# Side-chain replacements in a nanobody directed at cyanophage Pam3 gp18

The nanobody covers a largely hydrophobic patch of β-strands on its target, together with adjoining loops, the N-terminus and a helix near the C-terminus. The target is the cyanophage baseplate Pam3 plug gp18 domain-containing protein, or possibly one domain of it.

Target sequence: MQIITLSAEMSQQFNISLDSVSCTMKFHQHTTGLYLDLWVGDAAVCLGVLCMNANRLVRYSYLRARTGFSGDLFFIDSQGADDPQWSELGTRFQLCYITNAELESAAA

Starting nanobody sequence: EVQLVESGGGLVQAGGSLRLSCAASGFNIPFARMDWYRQAPGKQRVVVASIDIFRKTDYSNSVKGRFTISRDNAKNTVYLQMNSLKPEDTAVYYCAAIEWLGGGGYTEYWGQGTQVTVSS

All structures and binding outcomes described here come from computation, not measurement. Each candidate is made from, and compared with, the best design so far, called the parent. Replacements are always in the binder, and numbering runs sequentially along each chain instead of following an antibody scheme.

## The rim at the target's C-terminal helix

Candidate 1 has histidine in place of Tyr106, a CDR3 residue that only grazes target Ser105. Predicted affinity rises, and this design becomes the parent. The histidine makes no lasting target contact. Binder Trp100 gains contact with target Ser105, while binder Arg33 loses its hydrogen bond to the backbone of target Ala106. These shifts do not clearly explain the gain.

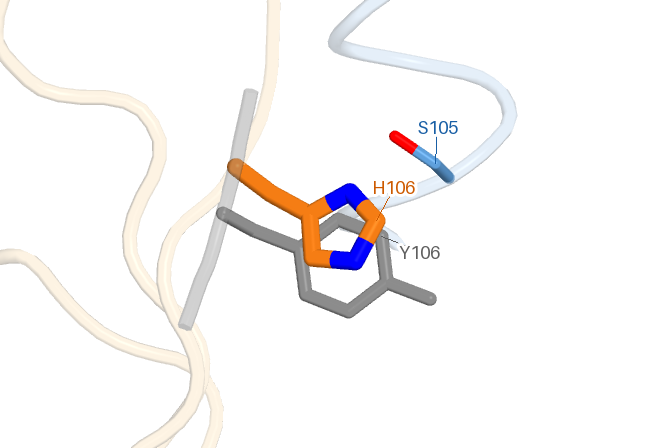
Histidine (orange) in place of Tyr106 (gray), with target Ser105 (blue). Here and below, any dashes link polar atoms that lie close in one sampled model; some don't hold up in repeat predictions, and the text doesn't count them.

Candidate 2 combines serine in place of Asp52 (CDR2) with leucine in place of Trp100 (CDR3). The aspartate touches target Ala107 and Ala108, hydrogen-bonding to the latter's backbone. The tryptophan lies against target Glu102, Ser105 and Ala106 and shares a backbone hydrogen bond with target Met1. The pair is predicted to be beneficial, and both are carried forward. The serine only brushes target Ala108, the leucine keeps the backbone bond and rests on target Met1 and Ala107, and binder Arg33 regains its hydrogen bond. Less negative charge near the target's C-terminus or a better hydrophobic fit could be responsible.

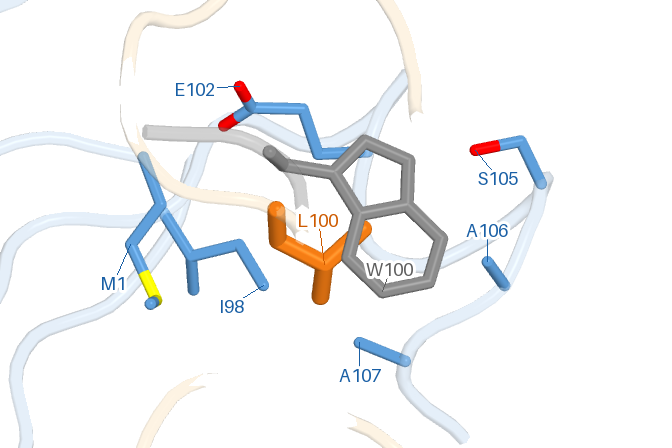
Leucine in place of Trp100, with target Met1, Ile98, Glu102, Ser105, Ala106 and Ala107.

## The strand face and the flanking CDR3 loop

Candidate 3 carries leucine in place of Phe31 (CDR1) and tyrosine in place of Ile53 (CDR2). The phenylalanine sits among target Met1, Ile3, Ile76 and Cys96, and the isoleucine meets target Phe74. Predicted affinity falls. The leucine does not reach target Cys96, the tyrosine adds contact with target Met1, and binder Leu100 and Gly102 lose their backbone bonds to that methionine. Poorer filling of the patch or crowding of the target's N-terminus may contribute.

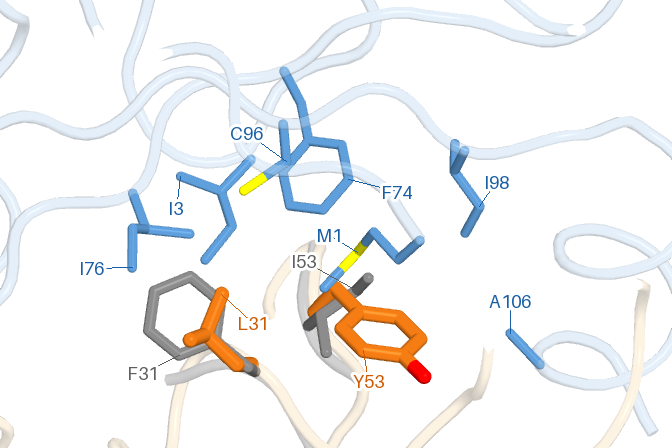
Leucine in place of Phe31 and tyrosine in place of Ile53, with target Met1, Ile3, Phe74, Ile76, Cys96, Ile98 and Ala106.

Candidate 4 has arginine in place of Phe54 (CDR2) and leucine in place of Gly103 (CDR3). The phenylalanine nestles against target Arg56, Phe74 and Leu103, while the glycine skims target Met1 and Glu102. Predicted affinity decreases sharply, and no reliable bound arrangement emerges. Repulsion from target Arg56 is plausible, although loss of the flexible glycine may also matter.

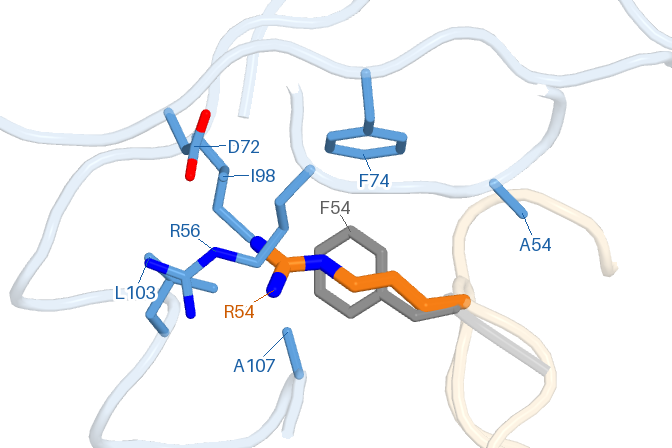
Arginine in place of Phe54, laid onto the parent's pose, with target Ala54, Arg56, Asp72, Phe74, Ile98, Leu103 and Ala107.

Candidate 5 puts tyrosine in place of Ile53 and valine in place of Phe54, changing neighbours that both touch target Phe74. The combination is predicted to be highly damaging. The binder cannot be placed with confidence, so disrupted packing around that target ring is only an inference.

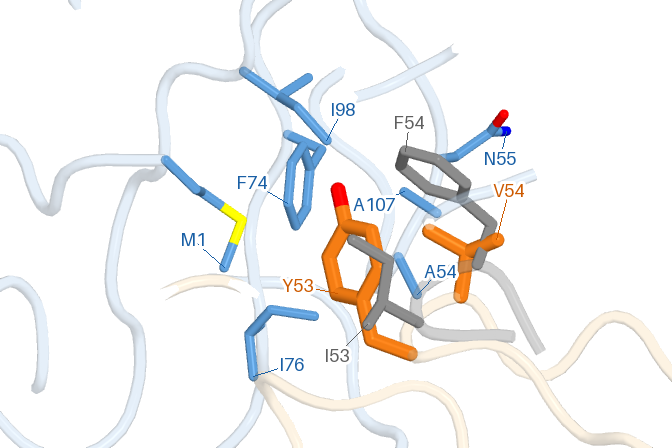
Tyrosine in place of Ile53 and valine in place of Phe54, laid onto the parent's pose, with target Met1, Ala54, Asn55, Phe74, Ile76, Ile98 and Ala107.

Candidate 6 has aspartate in place of Gly102, a CDR3 residue whose backbone bonds to that of target Met1. The replacement is predicted to be neutral and is not kept. The aspartate touches target Ile3 and hydrogen-bonds to its backbone, and binder Gly103 takes over the pairing with target Met1. Losses elsewhere, including the contact between binder Phe31 and target Ile3, may offset these gains.

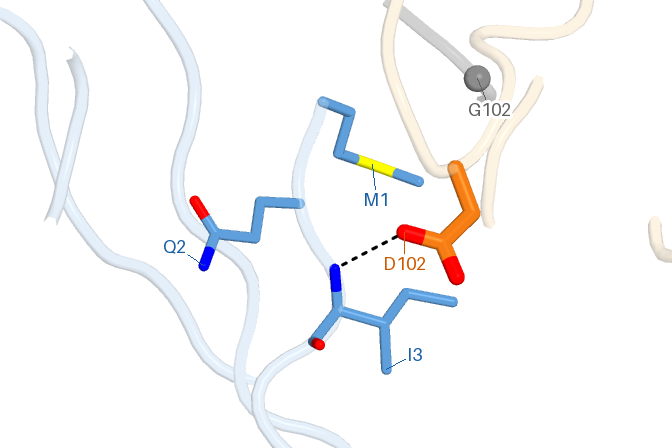
Aspartate in place of Gly102, with target Met1, Gln2 and Ile3.

Candidate 7 introduces tyrosine in place of Phe54, the ring lying against target Arg56, Phe74 and Leu103. Predicted affinity falls steeply, leaving no trustworthy model of the complex. Only a hydroxyl is added, which suggests that the site lacks either room or a hydrogen-bond partner for it.

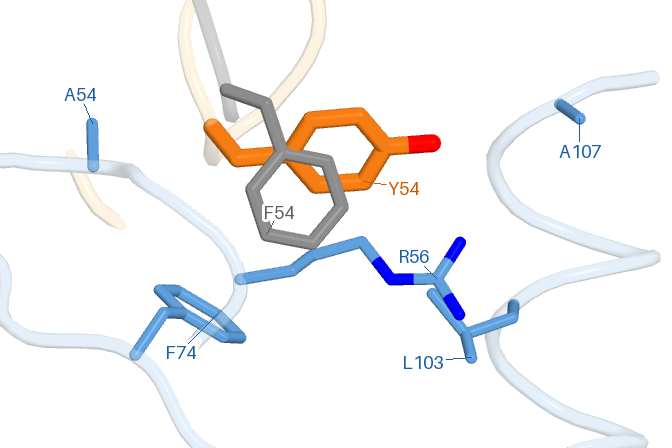
Tyrosine in place of Phe54, with target Ala54, Arg56, Phe74, Leu103 and Ala107.

Candidate 8 has threonine in place of His106, which makes no persistent target contact. Predicted affinity is essentially unchanged, and the parent stays. The threonine merely grazes target Ser105, consistent with a peripheral position.

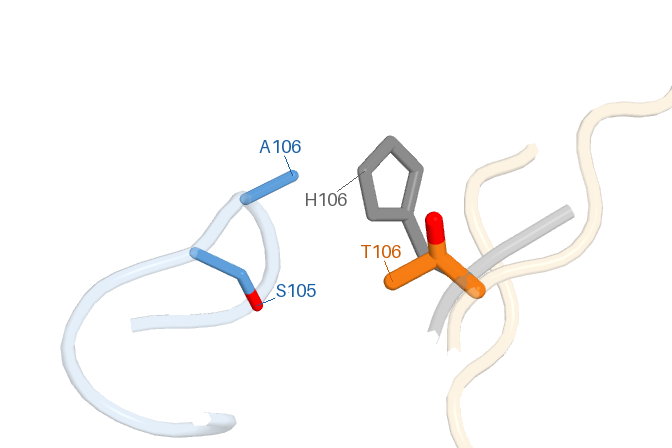
Threonine in place of His106, with target Ser105 and Ala106.

Candidate 9 carries only valine in place of Phe54, the partner of target Arg56, Phe74 and Leu103. This is predicted to be strongly deleterious, with no dependable binding geometry. The short, β-branched side chain probably cannot fill the space left by the ring, and it suffices for a large loss without the tyrosine of candidate 5.

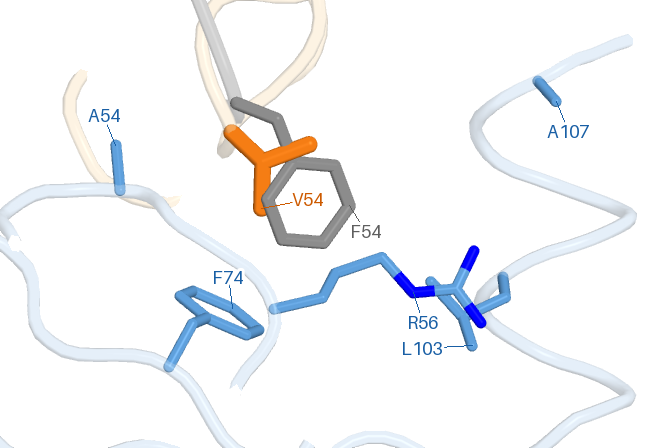
Valine in place of Phe54, with target Ala54, Arg56, Phe74, Leu103 and Ala107.

Candidate 10 has leucine in place of Ile53 and proline in place of Phe54, again the pair covering target Phe74. Predicted affinity decreases greatly. The leucine shifts to target Met1 and Ile98, and the proline touches target Ala54, Arg56 and Phe74 but misses Leu103. Binder Gly102 loses its backbone bond to target Met1. Proline's small, rigid ring may fit poorly, but its effect is not isolated.

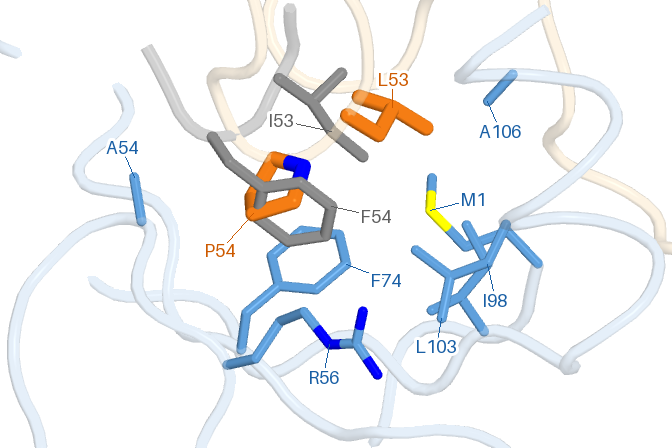
Leucine in place of Ile53 and proline in place of Phe54, with target Met1, Ala54, Arg56, Phe74, Ile98, Leu103 and Ala106.

## The target's N-terminal segment

Candidate 11 places isoleucine in place of Leu101, a CDR3 residue resting on target Met1 and Ile3. Predicted affinity falls. The isoleucine scarcely reaches target Met1 and Glu102, and binder Leu100 and Gly102 lose their backbone bonds to the methionine. Branching closer to the main chain may disturb the loop shape that supports this pairing.

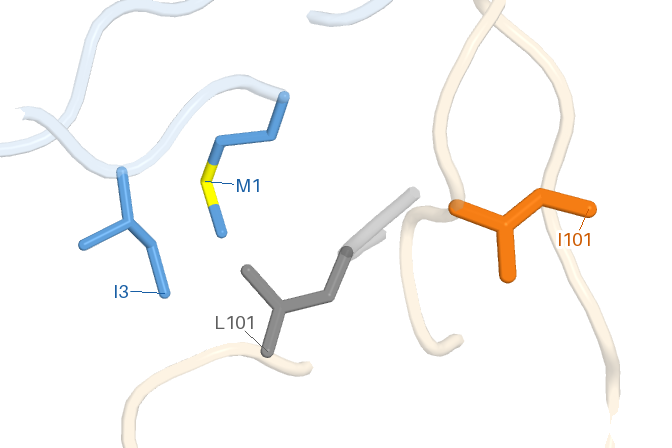
Isoleucine in place of Leu101, with target Met1 and Ile3.

Candidate 12 combines tryptophan in place of Ile53, which touches target Phe74, with phenylalanine in place of Leu101, which touches target Met1 and Ile3. Together they are predicted to be severely damaging. The tryptophan spreads over target Met1, Phe74, Ile98 and Ala106, but the phenylalanine makes only glancing contacts, and CDR3 loses its backbone bonds to target Met1. Broader packing apparently does not compensate for a loosened CDR3.

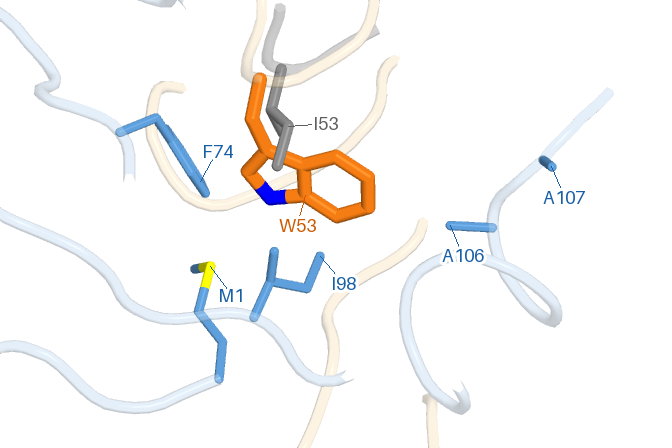
Tryptophan in place of Ile53, with target Met1, Phe74, Ile98, Ala106 and Ala107.

## The CDR2 edge and the base of CDR3

Candidate 13 has tryptophan in place of Arg55, a CDR2 residue that touches target Ala54 and hydrogen-bonds to the backbone of target Asn53. The replacement is predicted to be tolerated, without benefit, and is not adopted. The tryptophan lies on target Ala81 while binder Phe54 picks up target Ala54, probably an even exchange.

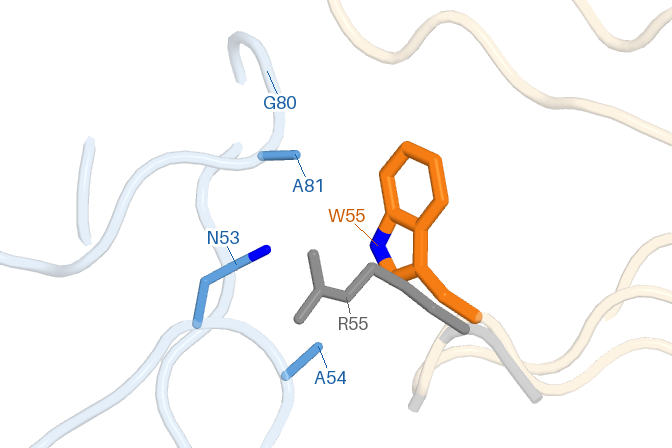
Tryptophan in place of Arg55, with target Asn53, Ala54, Gly80 and Ala81.

Candidate 14 pairs asparagine in place of Phe31 with tryptophan in place of Arg55. The phenylalanine contacts target Met1, Ile3, Ile76 and Cys96, and the arginine target Asn53 and Ala54. Predicted affinity decreases. The asparagine retains only target Met1, the tryptophan again meets target Ala81, and CDR3 loses its backbone pairing. Since the tryptophan alone is neutral, the likely cause is a small polar residue on the hydrophobic patch.

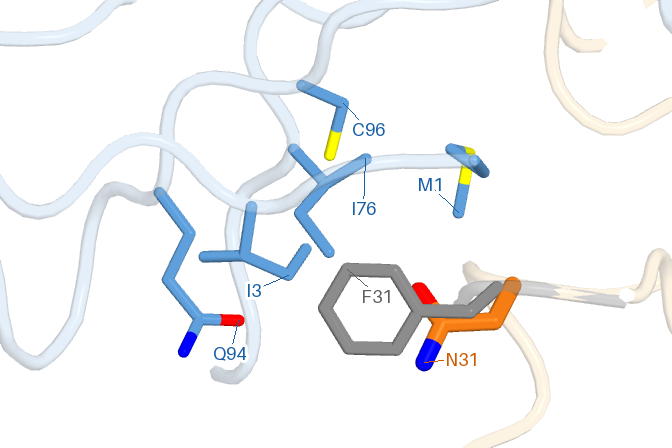
Asparagine in place of Phe31, with target Met1, Ile3, Ile76, Gln94 and Cys96.

Candidate 15 has leucine in place of Phe54, whose ring meets target Arg56, Phe74 and Leu103. Predicted affinity holds about level, and the parent is retained. The leucine contacts target Ala54, Arg56 and Phe74, while binder Ser52 and Ile53 gain hydrogen bonds to the backbone of target Ala108 and Ala107, respectively. Longer than valine and lacking tyrosine's hydroxyl, leucine seems an adequate substitute for the ring.

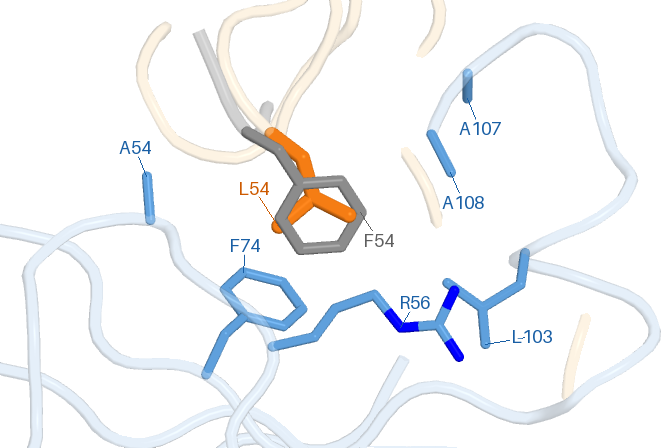
Leucine in place of Phe54, with target Ala54, Arg56, Phe74, Leu103, Ala107 and Ala108.

Candidate 16 puts glutamate in place of Arg55, which contacts target Asn53 and Ala54. The charge reversal is predicted to be neutral and is not carried forward. The glutamate hydrogen-bonds to target Asn53 and still touches target Ala54, suggesting that positive charge is dispensable here.

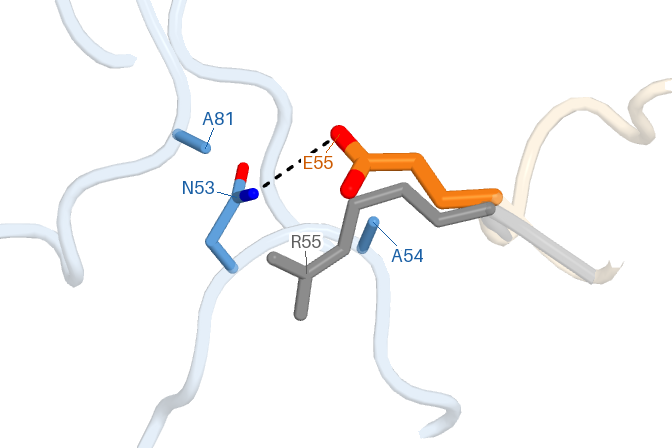
Glutamate in place of Arg55, with target Asn53, Ala54 and Ala81.

Candidate 17 carries leucine in place of Phe54 and histidine in place of Leu100. In the parent, the former position touches target Arg56, Phe74 and Leu103, and the latter target Met1 and Ala107. The pair is predicted to be deleterious. The new leucine meets only target Ala54 and Phe74, and the histidine keeps the backbone bond to target Met1 but no longer packs against it. Given candidate 15, the more polar histidine is the probable cause.

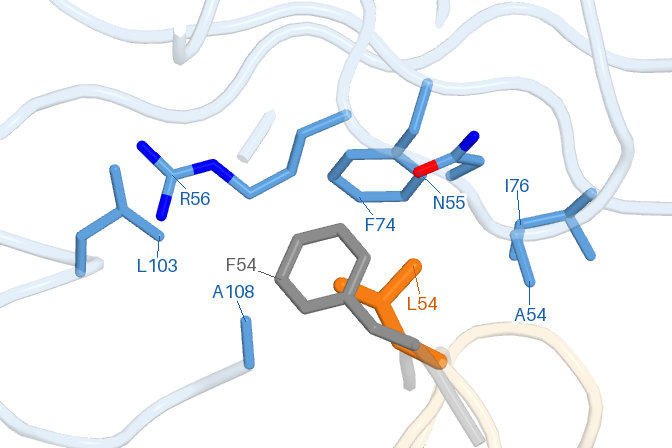
Leucine in place of Phe54, with target Ala54, Asn55, Arg56, Phe74, Ile76, Leu103 and Ala108.

Candidate 18 has aspartate in place of Glu99, a CDR3 residue with no stable target contact. Predicted affinity increases, making this the new parent. The aspartate also lacks a lasting contact, so the interface offers no direct explanation, though the shorter side chain might help shape the loop.

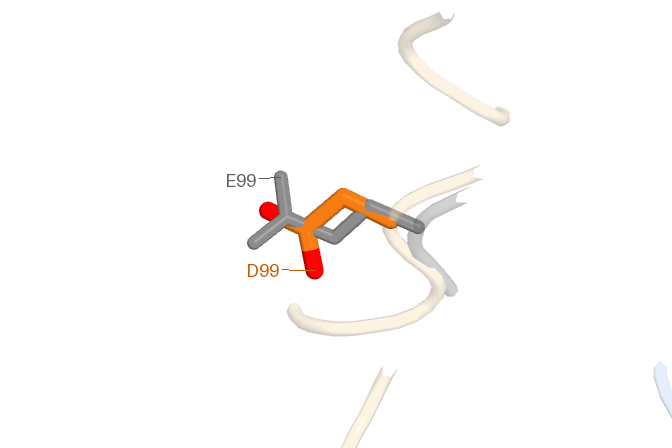
Aspartate in place of Glu99, with no target residue close enough to be drawn.

Candidate 19 introduces phenylalanine in place of Arg55, which in this parent touches only target Ala54. Predicted affinity falls. The ring keeps that contact, while binder Phe31 loses target Gln94. Because tryptophan is tolerated here in the previous parent, aromatic bulk alone does not explain the loss.

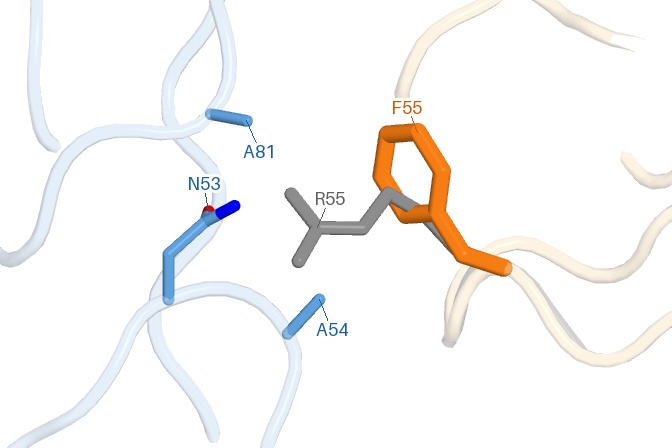
Phenylalanine in place of Arg55, with target Asn53, Ala54 and Ala81.

## The interface as a whole

The best design is candidate 18, with serine in place of Asp52, aspartate in place of Glu99, leucine in place of Trp100 and histidine in place of Tyr106. Its predicted affinity is far above that of the starting design, and its interface is modelled with moderate confidence.

Final nanobody sequence: EVQLVESGGGLVQAGGSLRLSCAASGFNIPFARMDWYRQAPGKQRVVVASISIFRKTDYSNSVKGRFTISRDNAKNTVYLQMNSLKPEDTAVYYCAAIDLLGGGGHTEYWGQGTQVTVSS

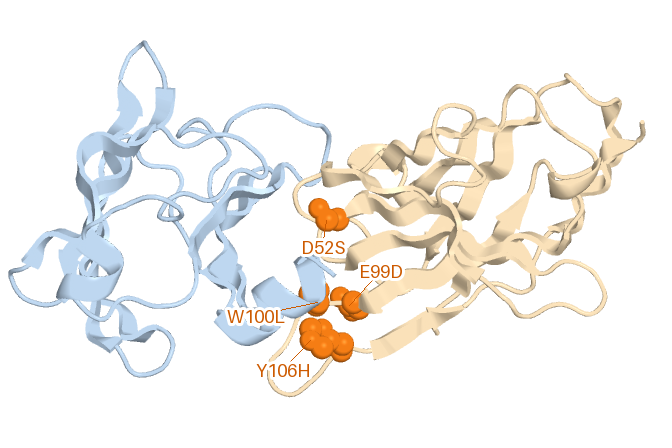
The final complex, with the target pale blue, the binder pale orange and side chains that differ from the start as orange spheres.

The predictions favor a closely fitted hydrophobic centre. Binder Phe31 covers target Met1, Ile3, Ile76, Gln94 and Cys96, and binder position 54 calls for phenylalanine or leucine against target Arg56 and Phe74. Isoleucine remains the best-supported choice at binder position 53, although it is never replaced alone. In CDR3, the predictions favor leucines at 100 and 101 and backbone hydrogen bonds to target Met1. Binder Asp99 and His106 help without lasting contacts, whereas Ser52 is supported only together with Leu100. Binder position 55 accepts arginine, glutamate or tryptophan.

On the binder, the predictions argue against tyrosine or valine at 54, isoleucine at 101 and phenylalanine at 55. On the weaker evidence of paired replacements, they also disfavor smaller or polar residues at 31, aromatics at 53, arginine or proline at 54, and histidine at 100. Every modelled complex that loses the CDR3 backbone pairing with the target's N-terminus altogether has lower predicted affinity, so that pairing appears worth preserving.